User: An arginine set within the heme-attachment motif marks the site on this target, a class II cytochrome c from Ectothiorhodospiraceae. The binder is a 67-residue minibinder.

Target: MIKAIRNGCLVVAMGGSLVFPAMAADPEAIVDYRQGVMSSLGGNAAASAAIIMDGVDFRDNLEQHARILAEFTRDIPALFPEGSDVGDNDAREAVWSDRQTFEERAAETRDAAEAFYAVVREDGTDREIMAAFRDLGQSCRACHDDFRD

Starting binder: MSLTEEAKDLVQKELYSYLADWIKEKKEEGLRKEAEEELKELAEYFEEKGDYEKADAVRIMWNLANL

The predicted pose of the binder on its target:
Amino acid sequence: MIKAIRNGCLVVAMGGSLVFPAMAADPEAIVDYRQGVMSSLGGNAAASAAIIMDGVDFRDNLEQHARILAEFTRDIPALFPEGSDVGDNDAREAVWSDRQTFEERAAETRDAAEAFYAVVREDGTDREIMAAFRDLGQSCRACHDDFRD
Amino acid sequence: MSLTEEAKDLVQKELYSYLADWIKEKKEEGLRKEAEEELKELAEYFEEKGDYEKADAVRIMWNLANL
Repeated sequence: MIKAIRNGCLVVAMGGSLVFPAMAADPEAIVDYRQGVMSSLGGNAAASAAIIMDGVDFRDNLEQHARILAEFTRDIPALFPEGSDVGDNDAREAVWSDRQTFEERAAETRDAAEAFYAVVREDGTDREIMAAFRDLGQSCRACHDDFRD
Repeated sequence: MSLTEEAKDLVQKELYSYLADWIKEKKEEGLRKEAEEELKELAEYFEEKGDYEKADAVRIMWNLANL
């Protein structure tokens, strides 16, 4: 019960039976975490684009960028738990109120990121890599258009 | 690098640089919806010419600008 203390927020049992979720974190810390994850995904996407489209000579790194994109899109809905629509965050209420559509968009992004990672890892042609990267970018945008302010 | 490869690189860099600046201007002007329509038409133009690489590049640039 004391395991998620941050920014001086201390929960003290005051008598009687107080039950707190053992896994509950400060909701603003959750917002900070998912914004950091989204920033990392954006940076890896931008680096991938520079390699794929602009021919920047870091081709050996593309598989690592694709792996990171796949790993951190695998469970996007977990970044948006109930009660985390707080503080300085850009998520629309629809993330929680239209949860099924949100989860469908997240799954499309997960699948597109896995497909991009697969084609890069398997040494796909430049054309196949670019098409998979386009599809990934499209899925990211589709989710953002509906669920981010 | 051969002259042909150098020329192809130059043309591609100039196009993508122009599009990046154009997209930035449209976003700063608050014209996202209009810009999306224009870029969709441009991607379709490249597809009709069989230039699928440039068509996809246009789509990628727009999507990245809106992450």

How do they meet?

Expert: Every structure and outcome here is computed, and none comes from an assay. The binder lays helix 4 against that arginine, R141, and across target M53, M130, F133 and R134. Each step mutates the best binder so far, the incumbent.

User: The first step is A20G/Y52L/M61K. Binder A20 has no steady target contact, Y52 grazes target R127, and M61 rests on target M53. Could this cost some grip?

Expert: Yes, the predicted grip loosens, so the starting design remains the incumbent. The mutated positions keep their contacts, while binder N63 gains target Q138 and binder L64 loses target A45. Glycine may destabilize helix 2, but no mutation is isolated.

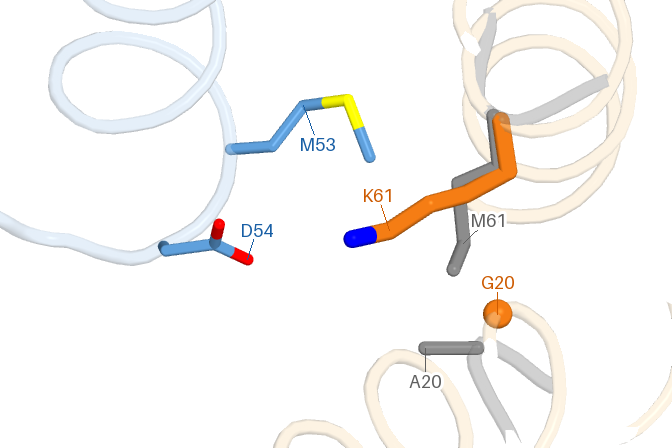
M61K and A20G are shown with target M53 and D54, with old side chains gray, new ones orange and target residues blue. Only one of the repeated predictions is pictured each time, with dashes for its possible hydrogen bonds; the text counts only contacts that most of the models share.

User: In D56E/N66F, binder D56 starts out salt-bridged to target R127 and R134 and touching M130. Binder N66 lies against target R141, its backbone hydrogen-bonded to R148. Is the pair tolerated without loss of affinity?

Expert: No, predicted affinity falls steeply, and the incumbent stays. The variant has no reliable pose, so I can only infer that longer glutamate fits the arginines poorly or that phenylalanine is too bulky.

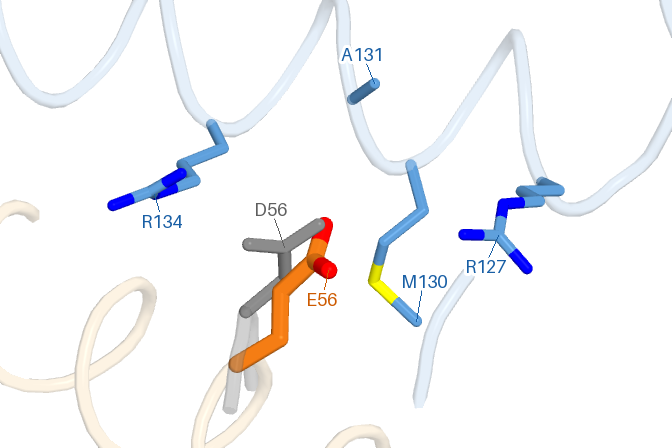
D56E is shown with target R127, M130, A131 and R134.

User: D56I/N63G replaces the same aspartate and binder N63, which sits against target G137 and R141. Can it out-bind the incumbent?

Expert: No, it is predicted to fall far short, and its placement is uncertain. Isoleucine cannot form salt bridges, and glycine may weaken helix 4.

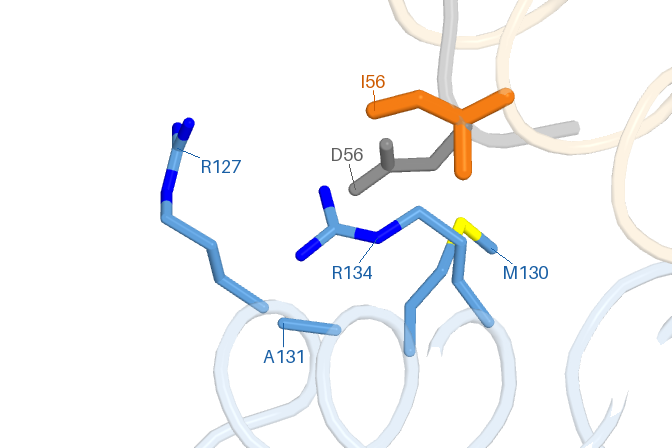
D56I appears beside target R127, M130, A131 and R134.

User: D56I/L64I/L67E also changes two binder leucines. L64 touches target A45 and F133, while L67 touches target C140 and H144 and bonds to R148 through its backbone. Could this loosen the grip?

Expert: Yes, the modelled grip is far weaker, with no dependable pose. D56I again removes the charge facing the arginines, though either leucine mutation could contribute.

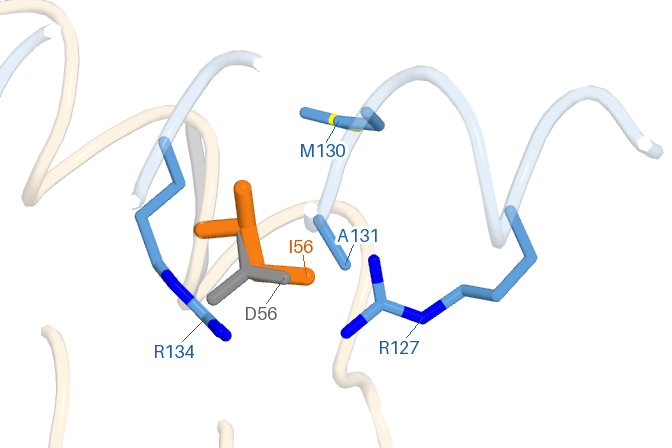
D56I is shown with target R127, M130 and R134, with the variant laid onto the earlier design's pose.

User: Next is E36D/A57M/I60L. Binder E36 pairs with target R141, A57 brushes target M53 and M130, and I60 nestles among target M53, M130, F133 and R134. Does affinity survive?

Expert: No, much of the predicted affinity is lost. No trustworthy pose emerges to explain it, but a larger residue at 57 and different branching at 60 might spoil the hydrophobic fit.

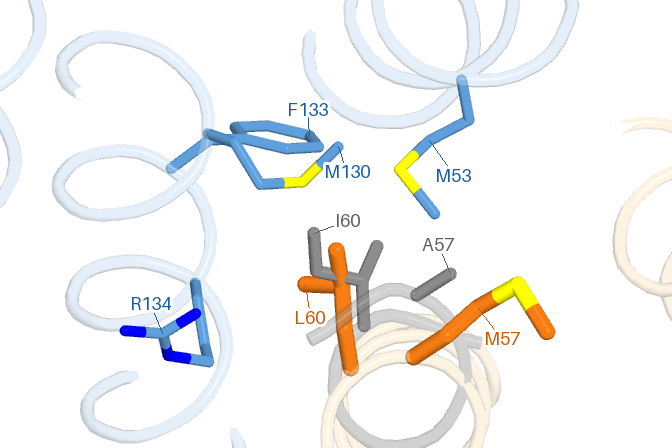
I60L and A57M are shown with target M53, M130, F133 and R134.

User: A57V/R59Q changes that alanine and binder R59, which leans on target R134 despite their like charges. Can this variant beat the incumbent?

Expert: No, its computed binding falls short. Binder V57 presses on target M53, and Q59 keeps target R134 while hydrogen-bonding to Q138. However, binder L67 loses target H144 and R148. Perhaps the new contacts shift the helix at the expense of its tail.

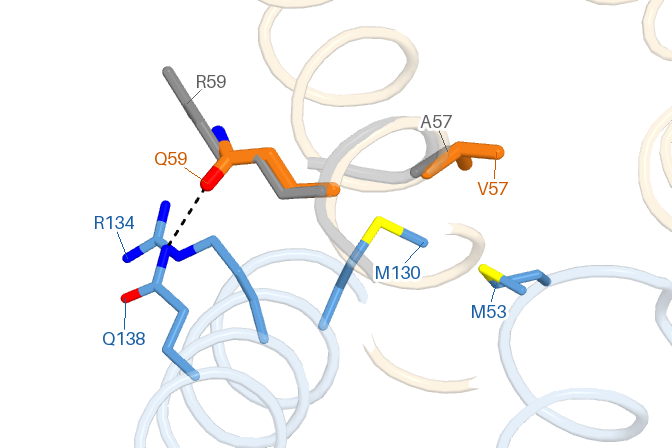
R59Q and A57V appear with target M53, M130, R134 and Q138.

User: E53D/L67Y alters binder E53, which touches target M130, and the terminal leucine beside target C140 and H144. Could the hold suffer?

Expert: Yes, the predicted hold weakens greatly, and the binder cannot be placed with confidence. Tyrosine may be too large there, or aspartate too short to reach target M130.

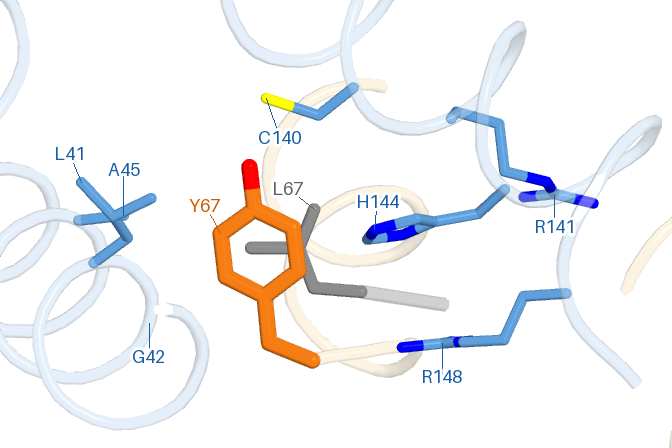
L67Y is shown with target residues including A45, C140, R141, H144 and R148.

User: A57R/I60V changes the binder pair facing target M53 and M130. Is it tolerated without loss of affinity?

Expert: No, predicted affinity drops. Binder R57 touches target M53, hydrogen-bonds to its backbone and forms a salt bridge with target D54. Yet binder V60 and E53 lose target M130, binder Y16 loses target M53, and binder D56 sits less snugly against target R134. The lost packing plausibly outweighs the polar gains.

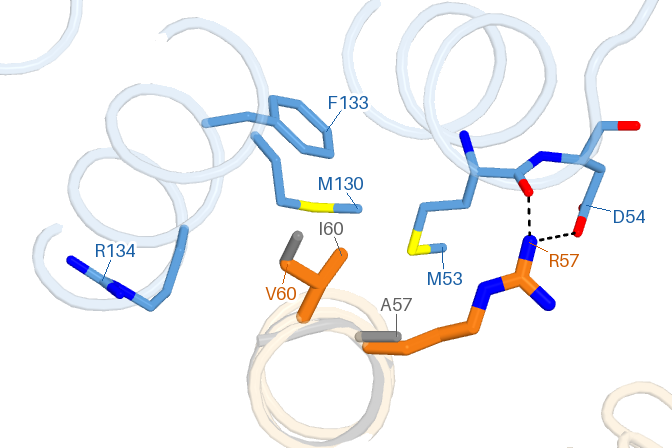
I60V and A57R are shown with target M53, D54, M130, F133 and R134.

User: W62E/N66S replaces binder residues that both lie against target R141. Can it out-bind the incumbent?

Expert: No, it trails far behind in the predictions and has no convincing pose. Smaller side chains may leave that arginine less well covered, despite the added negative charge.

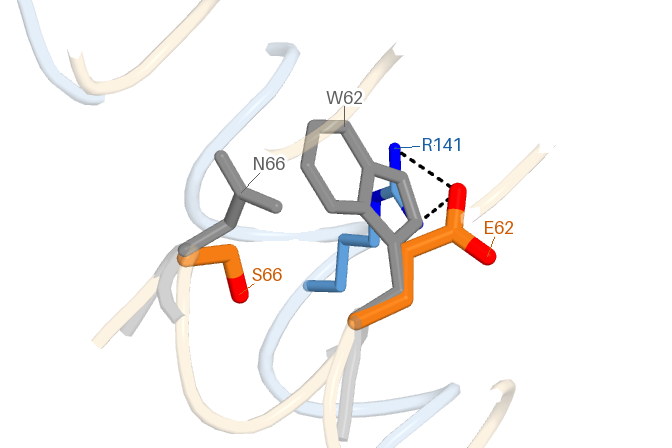
N66S and W62E appear with target R141.

User: E36Y/D56Y/N66W puts aromatics where binder E36 and N66 meet target R141 and binder D56 meets target R127 and R134. Could that cost grip?

Expert: Yes, the expected grip loosens sharply, and the starting design is still the incumbent. The pose is unresolved, but losing both acids' salt bridges is a likely cause.

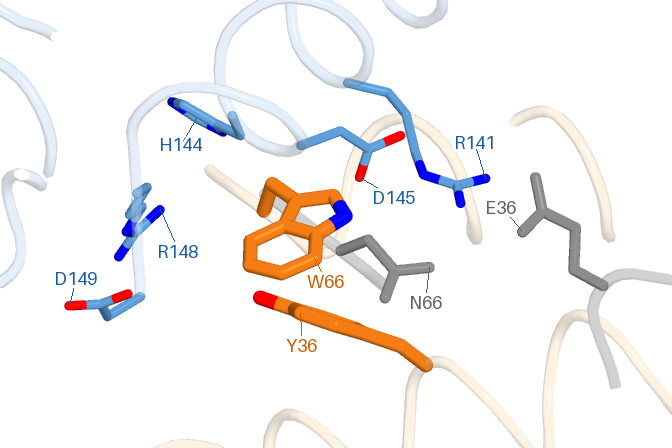
N66W and E36Y are shown with target R141, H144, D145, R148 and D149.

User: In F46Y/M61K/N63D, binder F46 has no lasting target contact, M61 touches target M53, and N63 touches target G137 and R141. Are these mutations tolerated?

Expert: Yes, and predicted affinity even improves, making this the new incumbent. Binder K61 and D63 keep those contacts and add salt bridges to target D54 and R141 respectively, while Y46 stays off the interface. Adding complementary charge without sacrificing packing probably helps. No mutation earns sole credit, and M61K also appears in the weaker variant of the first step.

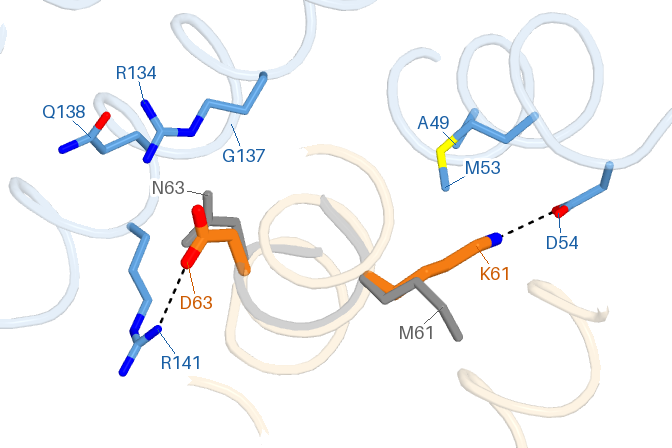
N63D and M61K are shown with target residues including M53, D54, G137 and R141.

User: S17K/Y18E lies in helix 2, where the backbone of binder S17 hydrogen-bonds to target D54 and binder Y18 makes no steady contact. Can it out-bind the new incumbent?

Expert: Yes, it is predicted to, and both mutations carry forward. Binder K17 keeps the backbone bond and now also rests against target D54, while binder E18 has no steady target partner. Lysine may suit that acidic neighbor, though the two mutations cannot be separated.

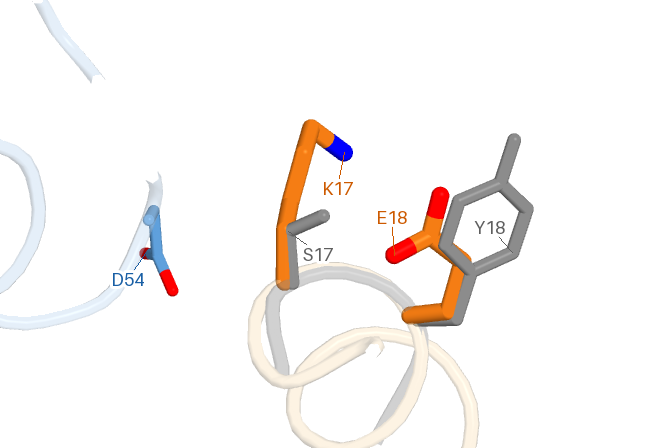
S17K and Y18E appear with target D54.

User: A57G/K61Q changes the alanine skimming target M53 and M130, and the lysine engaging target M53 and D54. Could the grip suffer?

Expert: Yes, the modelled grip loosens, so the incumbent stands. Binder G57 still skims the methionines and Q61 still touches target M53, but the salt bridge disappears, as does the packing of binder K17 against target D54. Both lost charge and glycine's flexibility could matter.

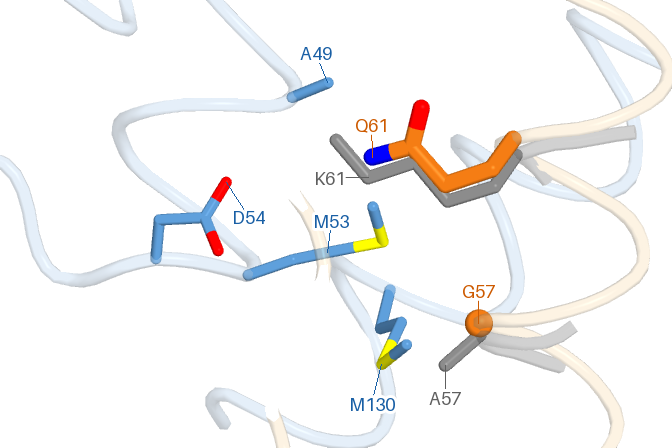
K61Q and A57G are shown with target A49, M53, D54 and M130.

User: D56E/W62R lengthens the acid bridging target R127 and R134 and replaces a tryptophan that now only grazes target R141. Is affinity preserved?

Expert: No, the predicted loss is large. Binder E56 touches target M130 and R134 but forms neither salt bridge, and R62 brings positive charge against target R141. Binder K17 and L67 lose their backbone bonds to the target, and binder E53 loses target M130. This suggests that the acid's length matters, although repulsion at 62 may share the blame.

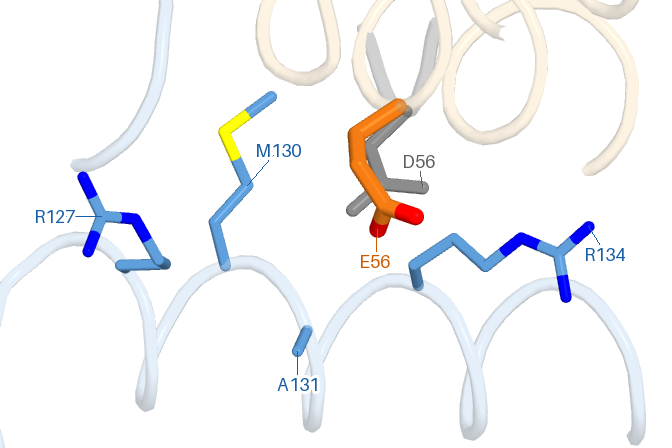
D56E appears with target R127, M130, A131 and R134.

User: D56V/A57S replaces that bridging aspartate and the alanine beside the target methionines. Can it surpass the incumbent?

Expert: No, computed binding is far weaker, with no credible pose. Valine cannot pair with the arginines, and serine may suit its greasy surroundings poorly.

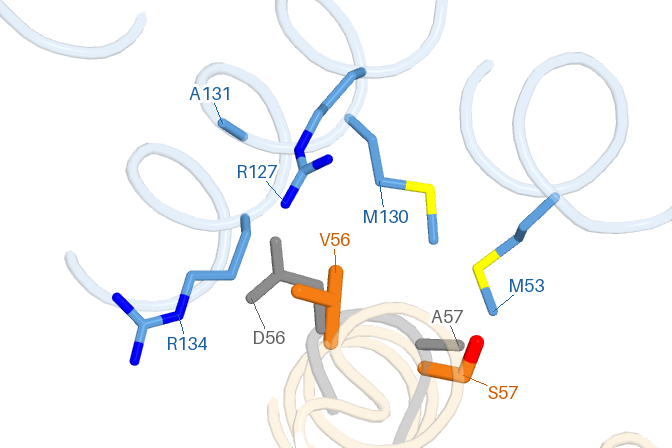
D56V and A57S are shown with target M53, R127, M130 and R134.

User: A35L/E38V changes binder helix 3 residues that have no steady contact with the target. Could it cost any grip?

Expert: No, the predicted grip tightens, and this becomes the incumbent. Neither new residue makes a steady target contact, so the contacts do not explain the gain.

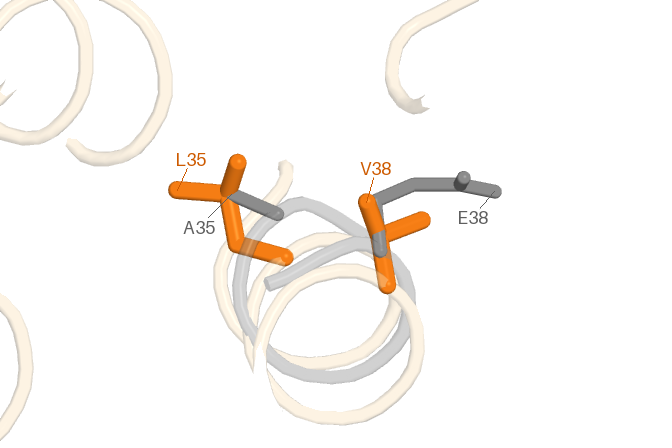
A35L and E38V are shown, with no target residue close enough to be drawn.

User: Which design is best overall?

Expert: The one carrying S17K/Y18E/A35L/E38V/F46Y/M61K/N63D. It is predicted to bind far better than the start, and its interface is modelled with confidence.

Final binder: MSLTEEAKDLVQKELYKELADWIKEKKEEGLRKELEEVLKELAEYYEEKGDYEKADAVRIKWDLANL

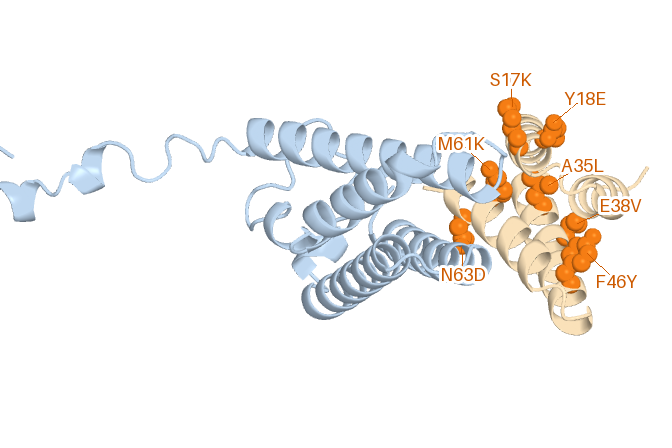
The whole final complex has the target in pale blue and the binder in pale orange, with side chains that differ from the start as orange spheres.

User: What does this target want from a binder?

Expert: The predictions favor a hydrophobic center ringed by complementary charges. Binder I60 sits among target M53, M130 and F133, with alanine beside it at 57. Binder L64 covers target F133, while L67 meets target C140 and H144. Binder N66 rests on target R141, and the backbones of 66 and 67 hold target R148.

Around that center, they favor aspartate at binder 56 for target R127 and R134, acids at binder 36 and 63 for target R141, and lysines at binder 17 and 61 for target D54.

They argue most consistently against replacing binder D56, since every variant that does so fares far worse, even with glutamate. They also disfavor variants that reshape binder 57, 60, 66 or 67, put glycine in the helices, or place arginine at 62. Because the mutations always come in groups, these preferences are inferences, but the predictions favor adding charge pairs while keeping the existing packing.